A phenylalanine on one of the target's helices was the landmark of this site, with histidine, valine and tryptophan side chains from the binder gathered around it. The target was a CopG family transcriptional regulator from Rhizobium, and the binder was a 123-residue nanobody.

Target sequence: MFQTLTSLSDNDIELVVDAVTEWCSQHHCDIQSSRGQFALAAAVDAVQSSPNRDTLLHQLSEKLTDSN

Starting nanobody: EVQLVESGGGVVQPGRSLRLSCAASGFTVGSSSVHWVRQAPGKGLEWIGNIDSGGSTEYNPSLKSLVTISRDDSTNTLYLQMNSLRAEDTAIYYCARVVIDLFGGTIGADTSWGKGTLVTVSS

Predicted starting complex, target first:
């Protein structure tokens, strides 16, 4: 399978934290929880194709789901 | 090199149970948080739960009654026990090692995924 190692700029860090905090609020979890940390990793992976917070949050919501 | 290999998938009838395995190499399963995740056809990734380095588990509340995550340190393997399987549980199941490092104003993420194992619940 694959392995991702990513480092971010200051602006990308702000976008990631903002989007994941909102995502966690919507999913009733803490960003420091295991679920929050998984979402954070997904956001780090997606941020470079996301020009703003709302786009990143949308990508997280599409990539990560509670329903099947 | 970090590697994770899922196994135990297959075709099962509704109502049956199935145990999936995640064989790890290149790291000790007890040294980091390892997560189980699944992806149903045409859907996003659904977080199932994790087991942390201390052996504590956390589960997606919507799945908590159906799944159990465990770890065997002597074989460096994680397990996902699934009970009362339904058609909506049809998915590719992955294990993933996630390490997040928030240091010095940067975020580093080191994510390693297995290839997945397919579970098809079909009558």
């Amino acid at each position: 399978m694959f392995q991702t190692l990513t480092s971010l700029s200051d602006n990308d860090i702000e976008l990631v934290v903002d989007a994941v905090t909102e995502w966690c609020s919507q999913h009733h979890c803490d960003i420091q929880s295991s679920r929050g940390q998984f979402a954070l990793a997904a956001a780090v992976d997606a941020v470079q194709s996301s020009p703003n917070r709302d786009t990143l949050l949308h990508q997280l919501s599409e990539k990560l789901t509670d329903s099947n | 090199e970090v590697q994770l290999v899922e196994s135990g998938g297959g075709v099962v009838q509704p109502g049956r149970s199935l145990r999936l395995s995640c064989a790890a190499s290149g790291f000790t399963v007890g040294s980091s948080s390892v997560h189980w995740v699944r992806q149903a056809p045409g859907k996003g990734l659904e977080w199932i739960g994790n087991i942390d380095s201390g052996g504590s588990t956390e589960y997606n509340p919507s799945l908590k009654s159906l799944v159990t995550i465990s770890r065997d340190d002597s074989t460096n393997t994680l397990y996902l026990q699934m009970n009362s399987l339904r058609a909506e549980d049809t998915a590719i199941y992955y294990c993933a090692r996630v390490v997040i490092d928030l240091f010095g104003g940067t975020i580093g993420a080191d994510t390693s995924w297995g290839k997945g194992t397919l579970v098809t619940v079909s009558s």

All structures and binding changes here were computed predictions, with nothing measured at the bench. Numbering is sequential along each chain and follows no antibody scheme.

That phenylalanine, target F38, touched binder H35, V37, W47, V98 and W113. Nearby, the binder's CDR2 hydrogen-bonded to target S34. CDR3 and the adjoining W113 ran along the target's N-terminal segment, pairing backbone to backbone with its F2, T4 and T6.

## Round 1: E58R

Binder E58, in CDR2, lay against target S34 and hydrogen-bonded to its side chain and backbone. The E58R replacement was predicted to reduce affinity sharply. The variant could not be placed reliably on the target. Arginine's side chain donates hydrogen bonds where glutamate's accepts them, so it probably could not hold the serine in the same way.

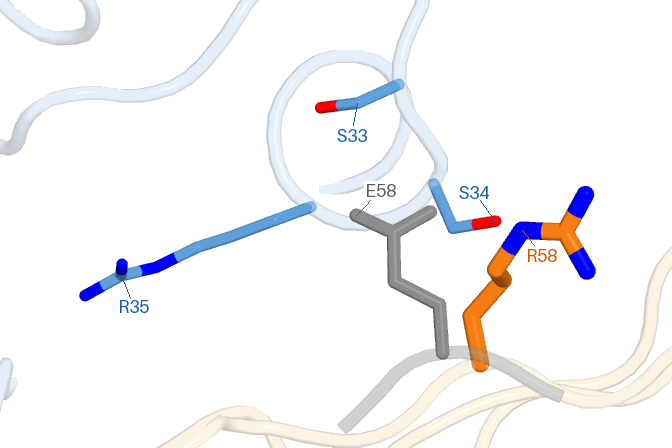
E58R beside target S33, S34 and R35, with the old side chain gray, the new one orange and target residues blue. Throughout, dashed lines are the polar contacts of just the one model drawn; the description keeps to bonds found in a majority of the models.

## Round 2: I107F

Binder I107, in CDR3, rested on target I13. Next to the best design so far, still the starting one, the I107F variant was predicted to bind about equally well. The phenylalanine kept I13, added packing and a backbone hydrogen bond with target L8, and binder S112 picked up target Q3. These extra contacts brought no evident benefit, and the replacement was not kept.

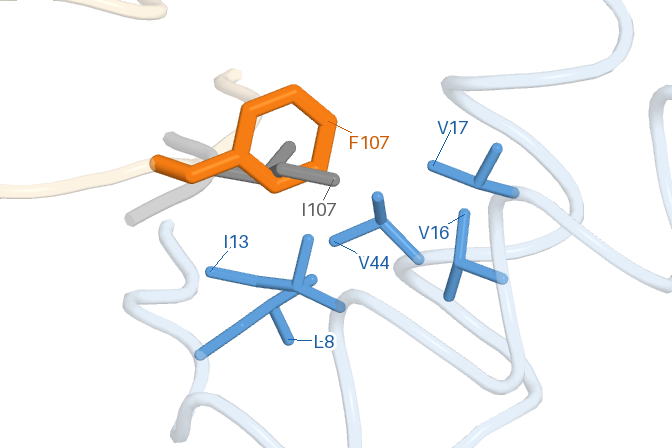
I107F among target L8, I13, V16, V17 and V44.

## Round 3: T106Q

Binder T106, in CDR3, only grazed target L8 and I13. In silico, the T106Q variant's affinity was on par with the best design so far. Glutamine brushed the same residues plus target S7, while binder V98 lost its contact with target F38. The side chain seemed too peripheral to matter much.

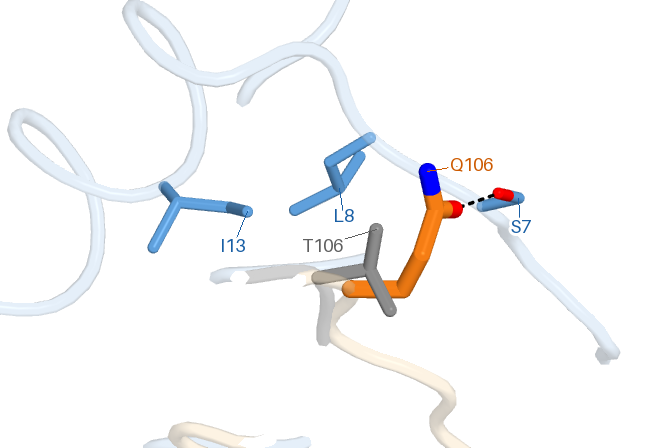
T106Q near target S7, L8 and I13.

## Round 4: N50W

Binder N50, in CDR2, sat against target S34 and hydrogen-bonded to it. Once N50W was introduced, the nanobody became a weaker binder in the prediction. No trustworthy pose emerged, but a bulky indole plausibly crowded the serine and gave up the amide's hydrogen bond.

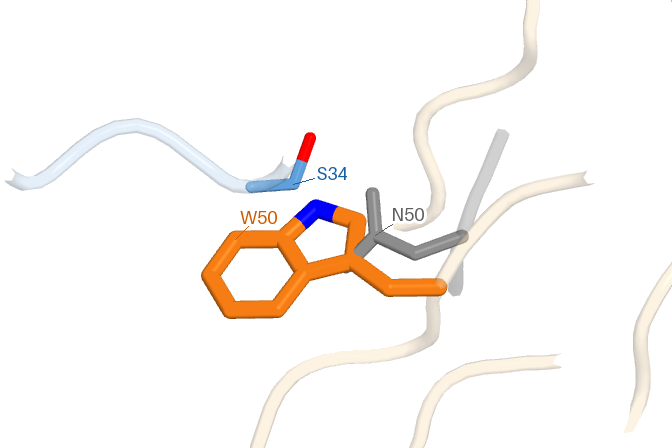
N50W beside target S34.

## Round 5: T106P

T106P put proline in place of the binder threonine that skimmed target L8 and I13. Between the best design so far and this variant, neither was predicted to be the better binder. Proline lightly touched target S7, and binder L102 gained contact with target L40. The loop apparently tolerated a more constrained backbone here without profiting from it.

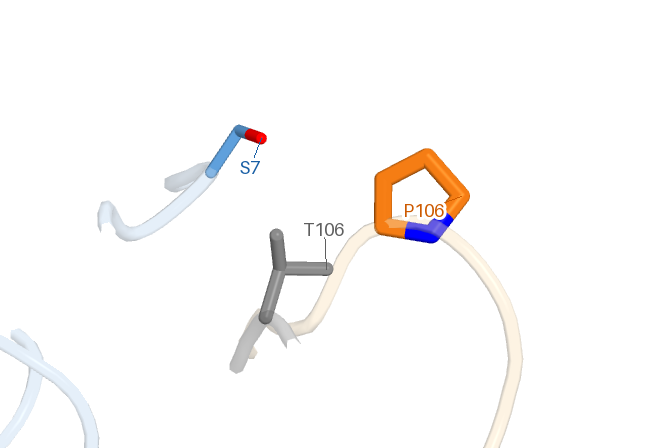
T106P near target S7, with the old binder laid onto the new pose.

## Round 6: N50Y

N50Y placed tyrosine where the binder's asparagine had hydrogen-bonded to target S34. The replacement greatly reduced predicted affinity, and the complex was too uncertain to read contacts from. Tyrosine can form hydrogen bonds, but its hydroxyl sits much farther out than asparagine's amide. Together with N50W, this suggested too little room for a large ring.

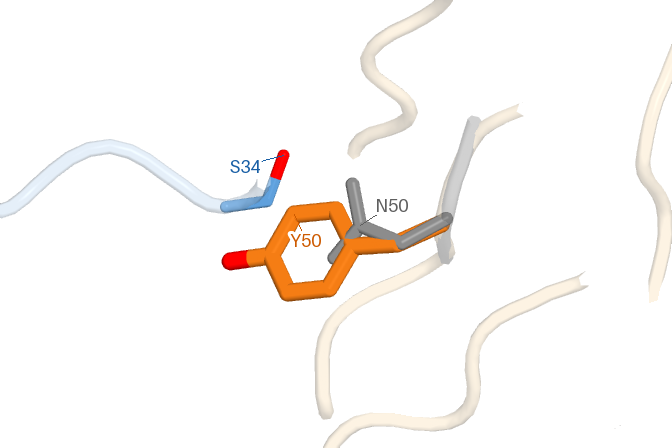
N50Y beside target S34.

## Round 7: S112Q

Binder S112, at the end of CDR3, made only glancing contact with target F2 and Q3. Compared with the best design so far, the S112Q variant was expected to bind about as well. Glutamine touched those residues just as lightly, and binder V98 slipped off target F38. The longer side chain seemingly found nothing to hold.

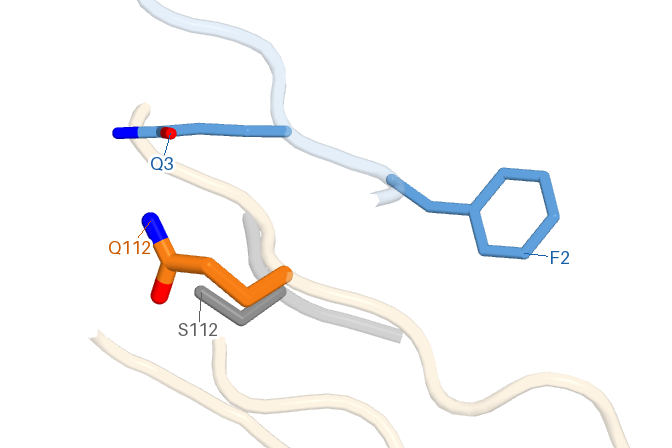
S112Q near target F2 and Q3.

## Round 8: D110S

Binder D110, in CDR3, sat at the fringe of target Q3, T4 and L5. The D110S variant's computed affinity was level with that of the best design so far. Serine had no persistent target contact, so the aspartate's charge was probably contributing little.

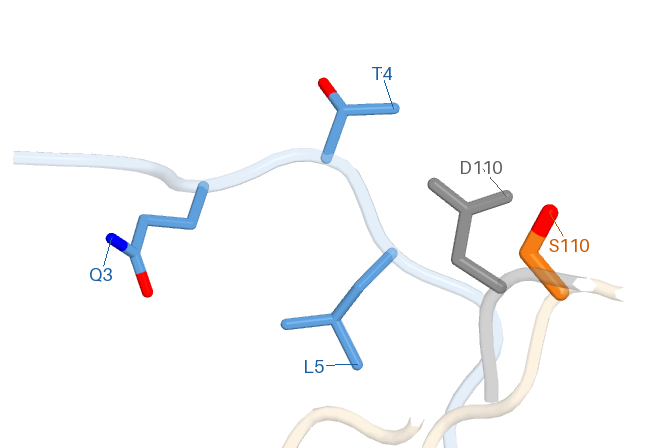
D110S near target Q3, T4 and L5.

## Round 9: I100V

Binder I100, in CDR3, leaned on target A41, about a helical turn from F38. With I100V in place, the modelled nanobody bound neither more tightly nor more weakly. Valine contacted target L40 and A41. It is a carbon smaller but still branched and nonpolar, which likely let it do the same job.

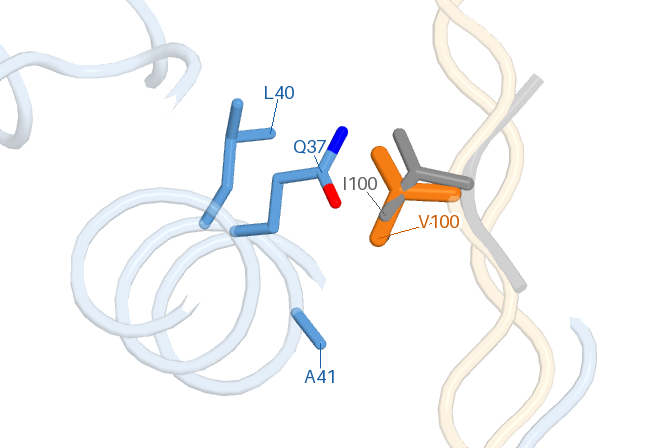
I100V against target Q37, L40 and A41.

## Round 10: A109I

Binder A109, in CDR3, paired its backbone with target T6 and nestled against target V44. Of the best design so far and the A109I variant, the better predicted binder was the former. The variant had no dependable pose. A methyl group may be about all that fits here, with isoleucine prying the paired backbones apart.

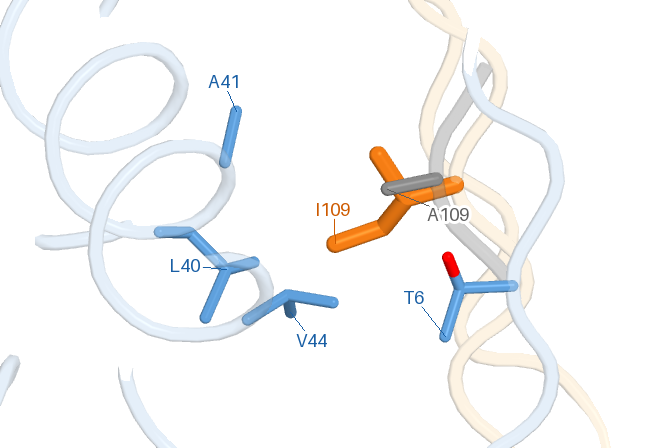
A109I among target T6, L40, A41 and V44.

## Round 11: I100Y

I100Y exchanged the binder isoleucine resting on target A41 for tyrosine. This replacement was predicted to cut affinity severely, and no clear binding arrangement remained. Since valine had been tolerated, the likely trouble was fitting a long, rigid ring with a polar tip against the helix.

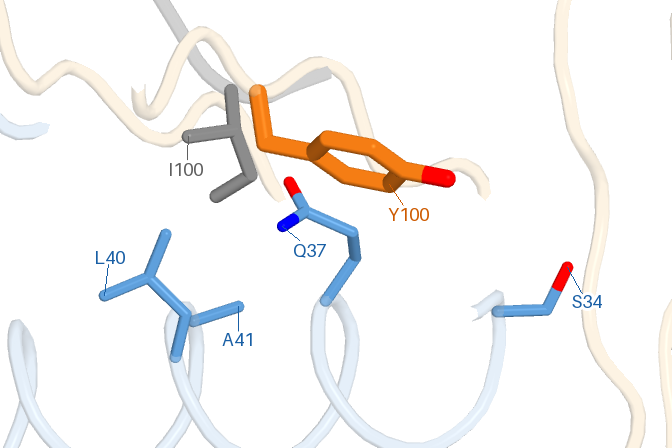
I100Y near target S34, Q37, L40 and A41.

## Round 12: E58H

E58H put histidine in place of the binder glutamate that hydrogen-bonded to target S34. Next to the best design so far, the variant was predicted to bind worse. Its contacts could not be assigned with confidence. The loss was smaller than with arginine, but both results pointed to a preference for the carboxylate as an acceptor.

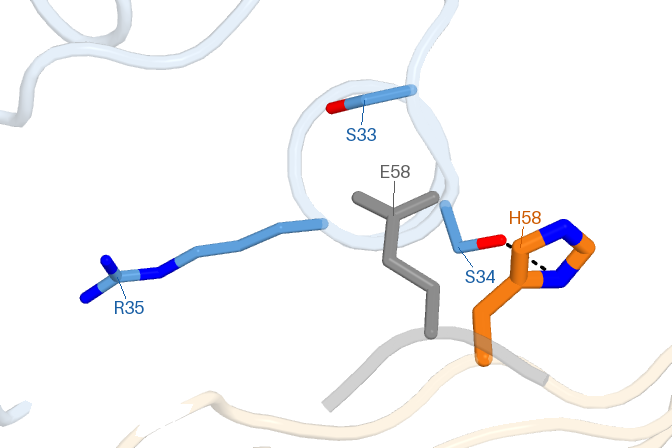
E58H beside target S33, S34 and R35.

## Round 13: H35Y

Binder H35, in CDR1, touched both S34 and F38 of the target. In silico, the H35Y variant's affinity declined steeply relative to the best design so far, which remained the starting sequence. There was no reliable pose to inspect, though the larger ring may have overfilled the space beside F38.

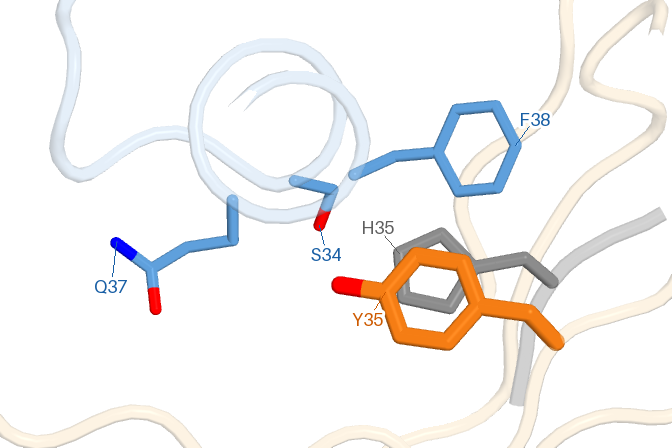
H35Y near target S34, Q37 and F38.

## Round 14: G108A

Binder G108, in CDR3, scarcely reached target T6. Once G108A was introduced, the nanobody became a tighter predicted binder, and the replacement was carried forward. Alanine itself only brushed target T6 and S7, but neighboring binder I107 gained a backbone hydrogen bond with target L8. That bond had also appeared with I107F to no advantage, so it was unlikely to be the whole explanation. Alanine is less flexible than glycine and may have steadied the strand pairing.

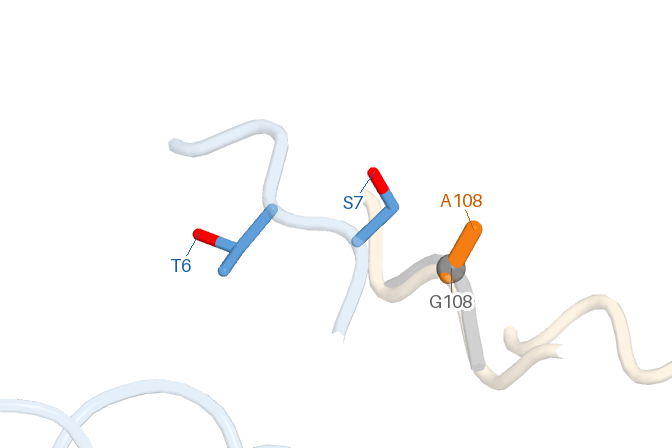
G108A alongside target T6 and S7.

## Round 15: H35V, I100F and T106I

H35V, I100F and T106I were made together on the G108A design. There, binder H35 touched target S34 and F38, binder I100 lay on target Q37 and A41, and binder T106 hydrogen-bonded to the backbone of target L8. Of the two designs, the best so far was by a wide margin the better predicted binder. The variant yielded no credible pose, and no single replacement could be blamed. I100F did echo the aromatic I100Y, but shrinking H35 or removing the T106 hydroxyl could also have hurt.

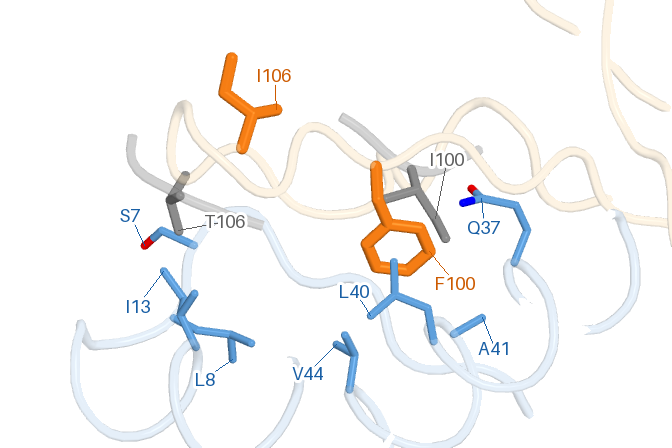
I100F and T106I with target S7, L8, I13, Q37, L40, A41 and V44.

## Round 16: I107L

Binder I107 now contacted target L8 and I13 and paired with the L8 backbone. The I107L replacement enhanced predicted affinity and was kept alongside G108A. Leucine preserved those contacts and also reached target V44. Elsewhere, binder E46, T106 and K115 lost contacts with target T65, L8 and M1, respectively. Leucine branches farther from the backbone than isoleucine, and its shape probably suited this hydrophobic patch better than either isoleucine or a flat phenylalanine.

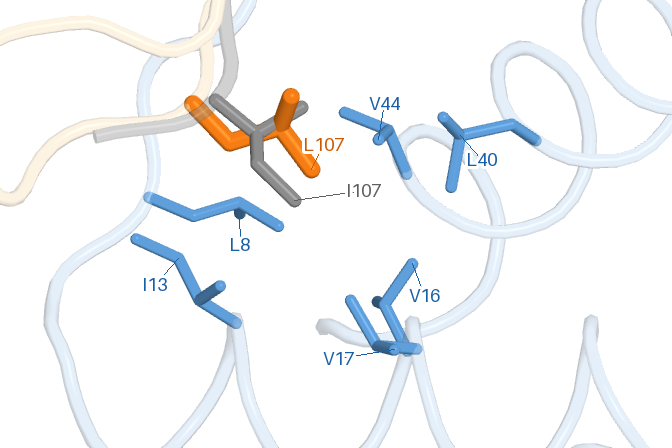
I107L among target L8, I13, V16, V17, L40 and V44.

## Round 17: D101L, L102T and D110E

D101L, L102T and D110E all fell in the binder's CDR3. D101 had no lasting target contact, L102 grazed target I13, and D110 by now hydrogen-bonded to target Q3 and lay against target L5. The variant's computed affinity was on par with the best design so far, so it was set aside. Binder L101 and T102 did not engage the target steadily, and E110 only skimmed target T4 and L5. Meanwhile, binder T106 regained its bond to target L8, and binder A108 settled against target S7. Gains and losses may have cancelled.

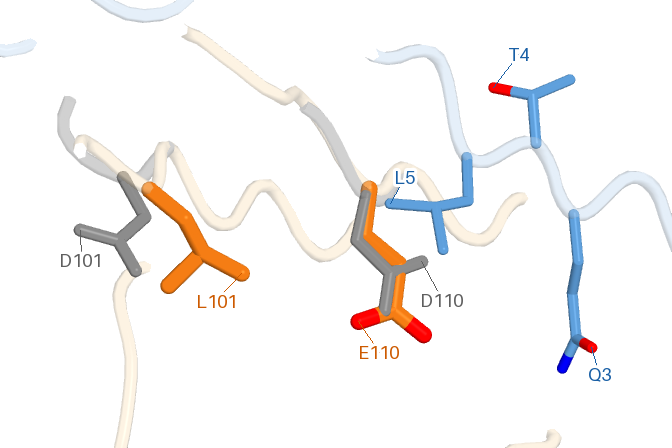
D110E and D101L, with target Q3, T4 and L5.

## Round 18: T28S, S31G and D101L

T28S and S31G in CDR1 were combined with D101L in CDR3. None of the original binder residues touched the target consistently. Next to the best design so far, the variant was predicted to bind better, and all three replacements were kept. The new residues made no regular target contact either. Binder T106 recovered its bond to the target L8 backbone, while binder D110 and S112 lost contacts with target Q3, and binder T111 lost its backbone bond to target T4. These shifts did not explain the gain. An indirect effect on loop shape was possible, but no replacement was tested alone.

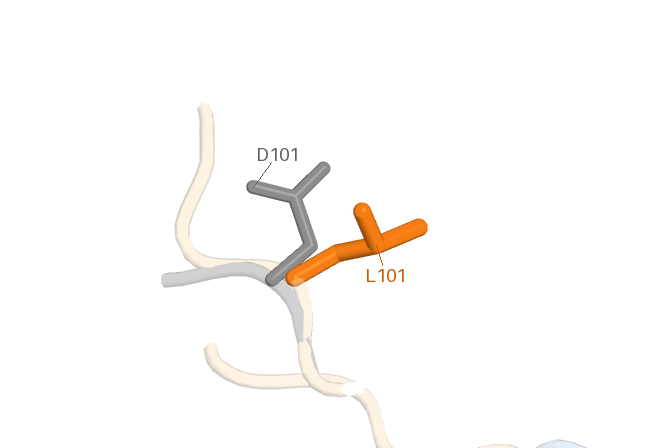
D101L, with no target residue close enough to be drawn.

## The final design and what the target favored

The best design overall came from round 18 and carried T28S, S31G, D101L, I107L and G108A. It was predicted to bind far better than the start, with moderate confidence in its modelled interface.

Final sequence: EVQLVESGGGVVQPGRSLRLSCAASGFSVGGSSVHWVRQAPGKGLEWIGNIDSGGSTEYNPSLKSLVTISRDDSTNTLYLQMNSLRAEDTAIYYCARVVILLFGGTLAADTSWGKGTLVTVSS

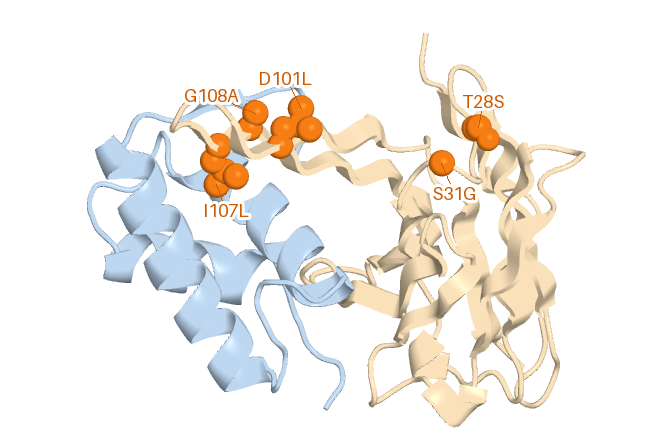
The whole final complex, with the target pale blue, the binder pale orange and side chains that differ from the start as orange spheres.

Around target S34 and F38, the predictions favored leaving the original residues in place. Binder N50 and E58 supplied a compact amide and a carboxylate for hydrogen bonding to the serine. Binder H35, V37, W47 and W113 enclosed the phenylalanine, although only H35 among them was varied.

In CDR3, the predictions favored well-fitted aliphatic side chains: isoleucine or valine at binder position 100 against target A41, leucine at 107 against target L8, I13, L40 and V44, and alanine at 108 and 109, along the stretch that paired with the backbone of target T6 and L8. Binder positions 106, 110 and 112 tolerated the single replacements tried but gained nothing from them.

The changes to avoid, as modelled, were larger aromatic rings at binder positions 35, 50 and 100, arginine or histidine at 58, and a bulky branched side chain at 109.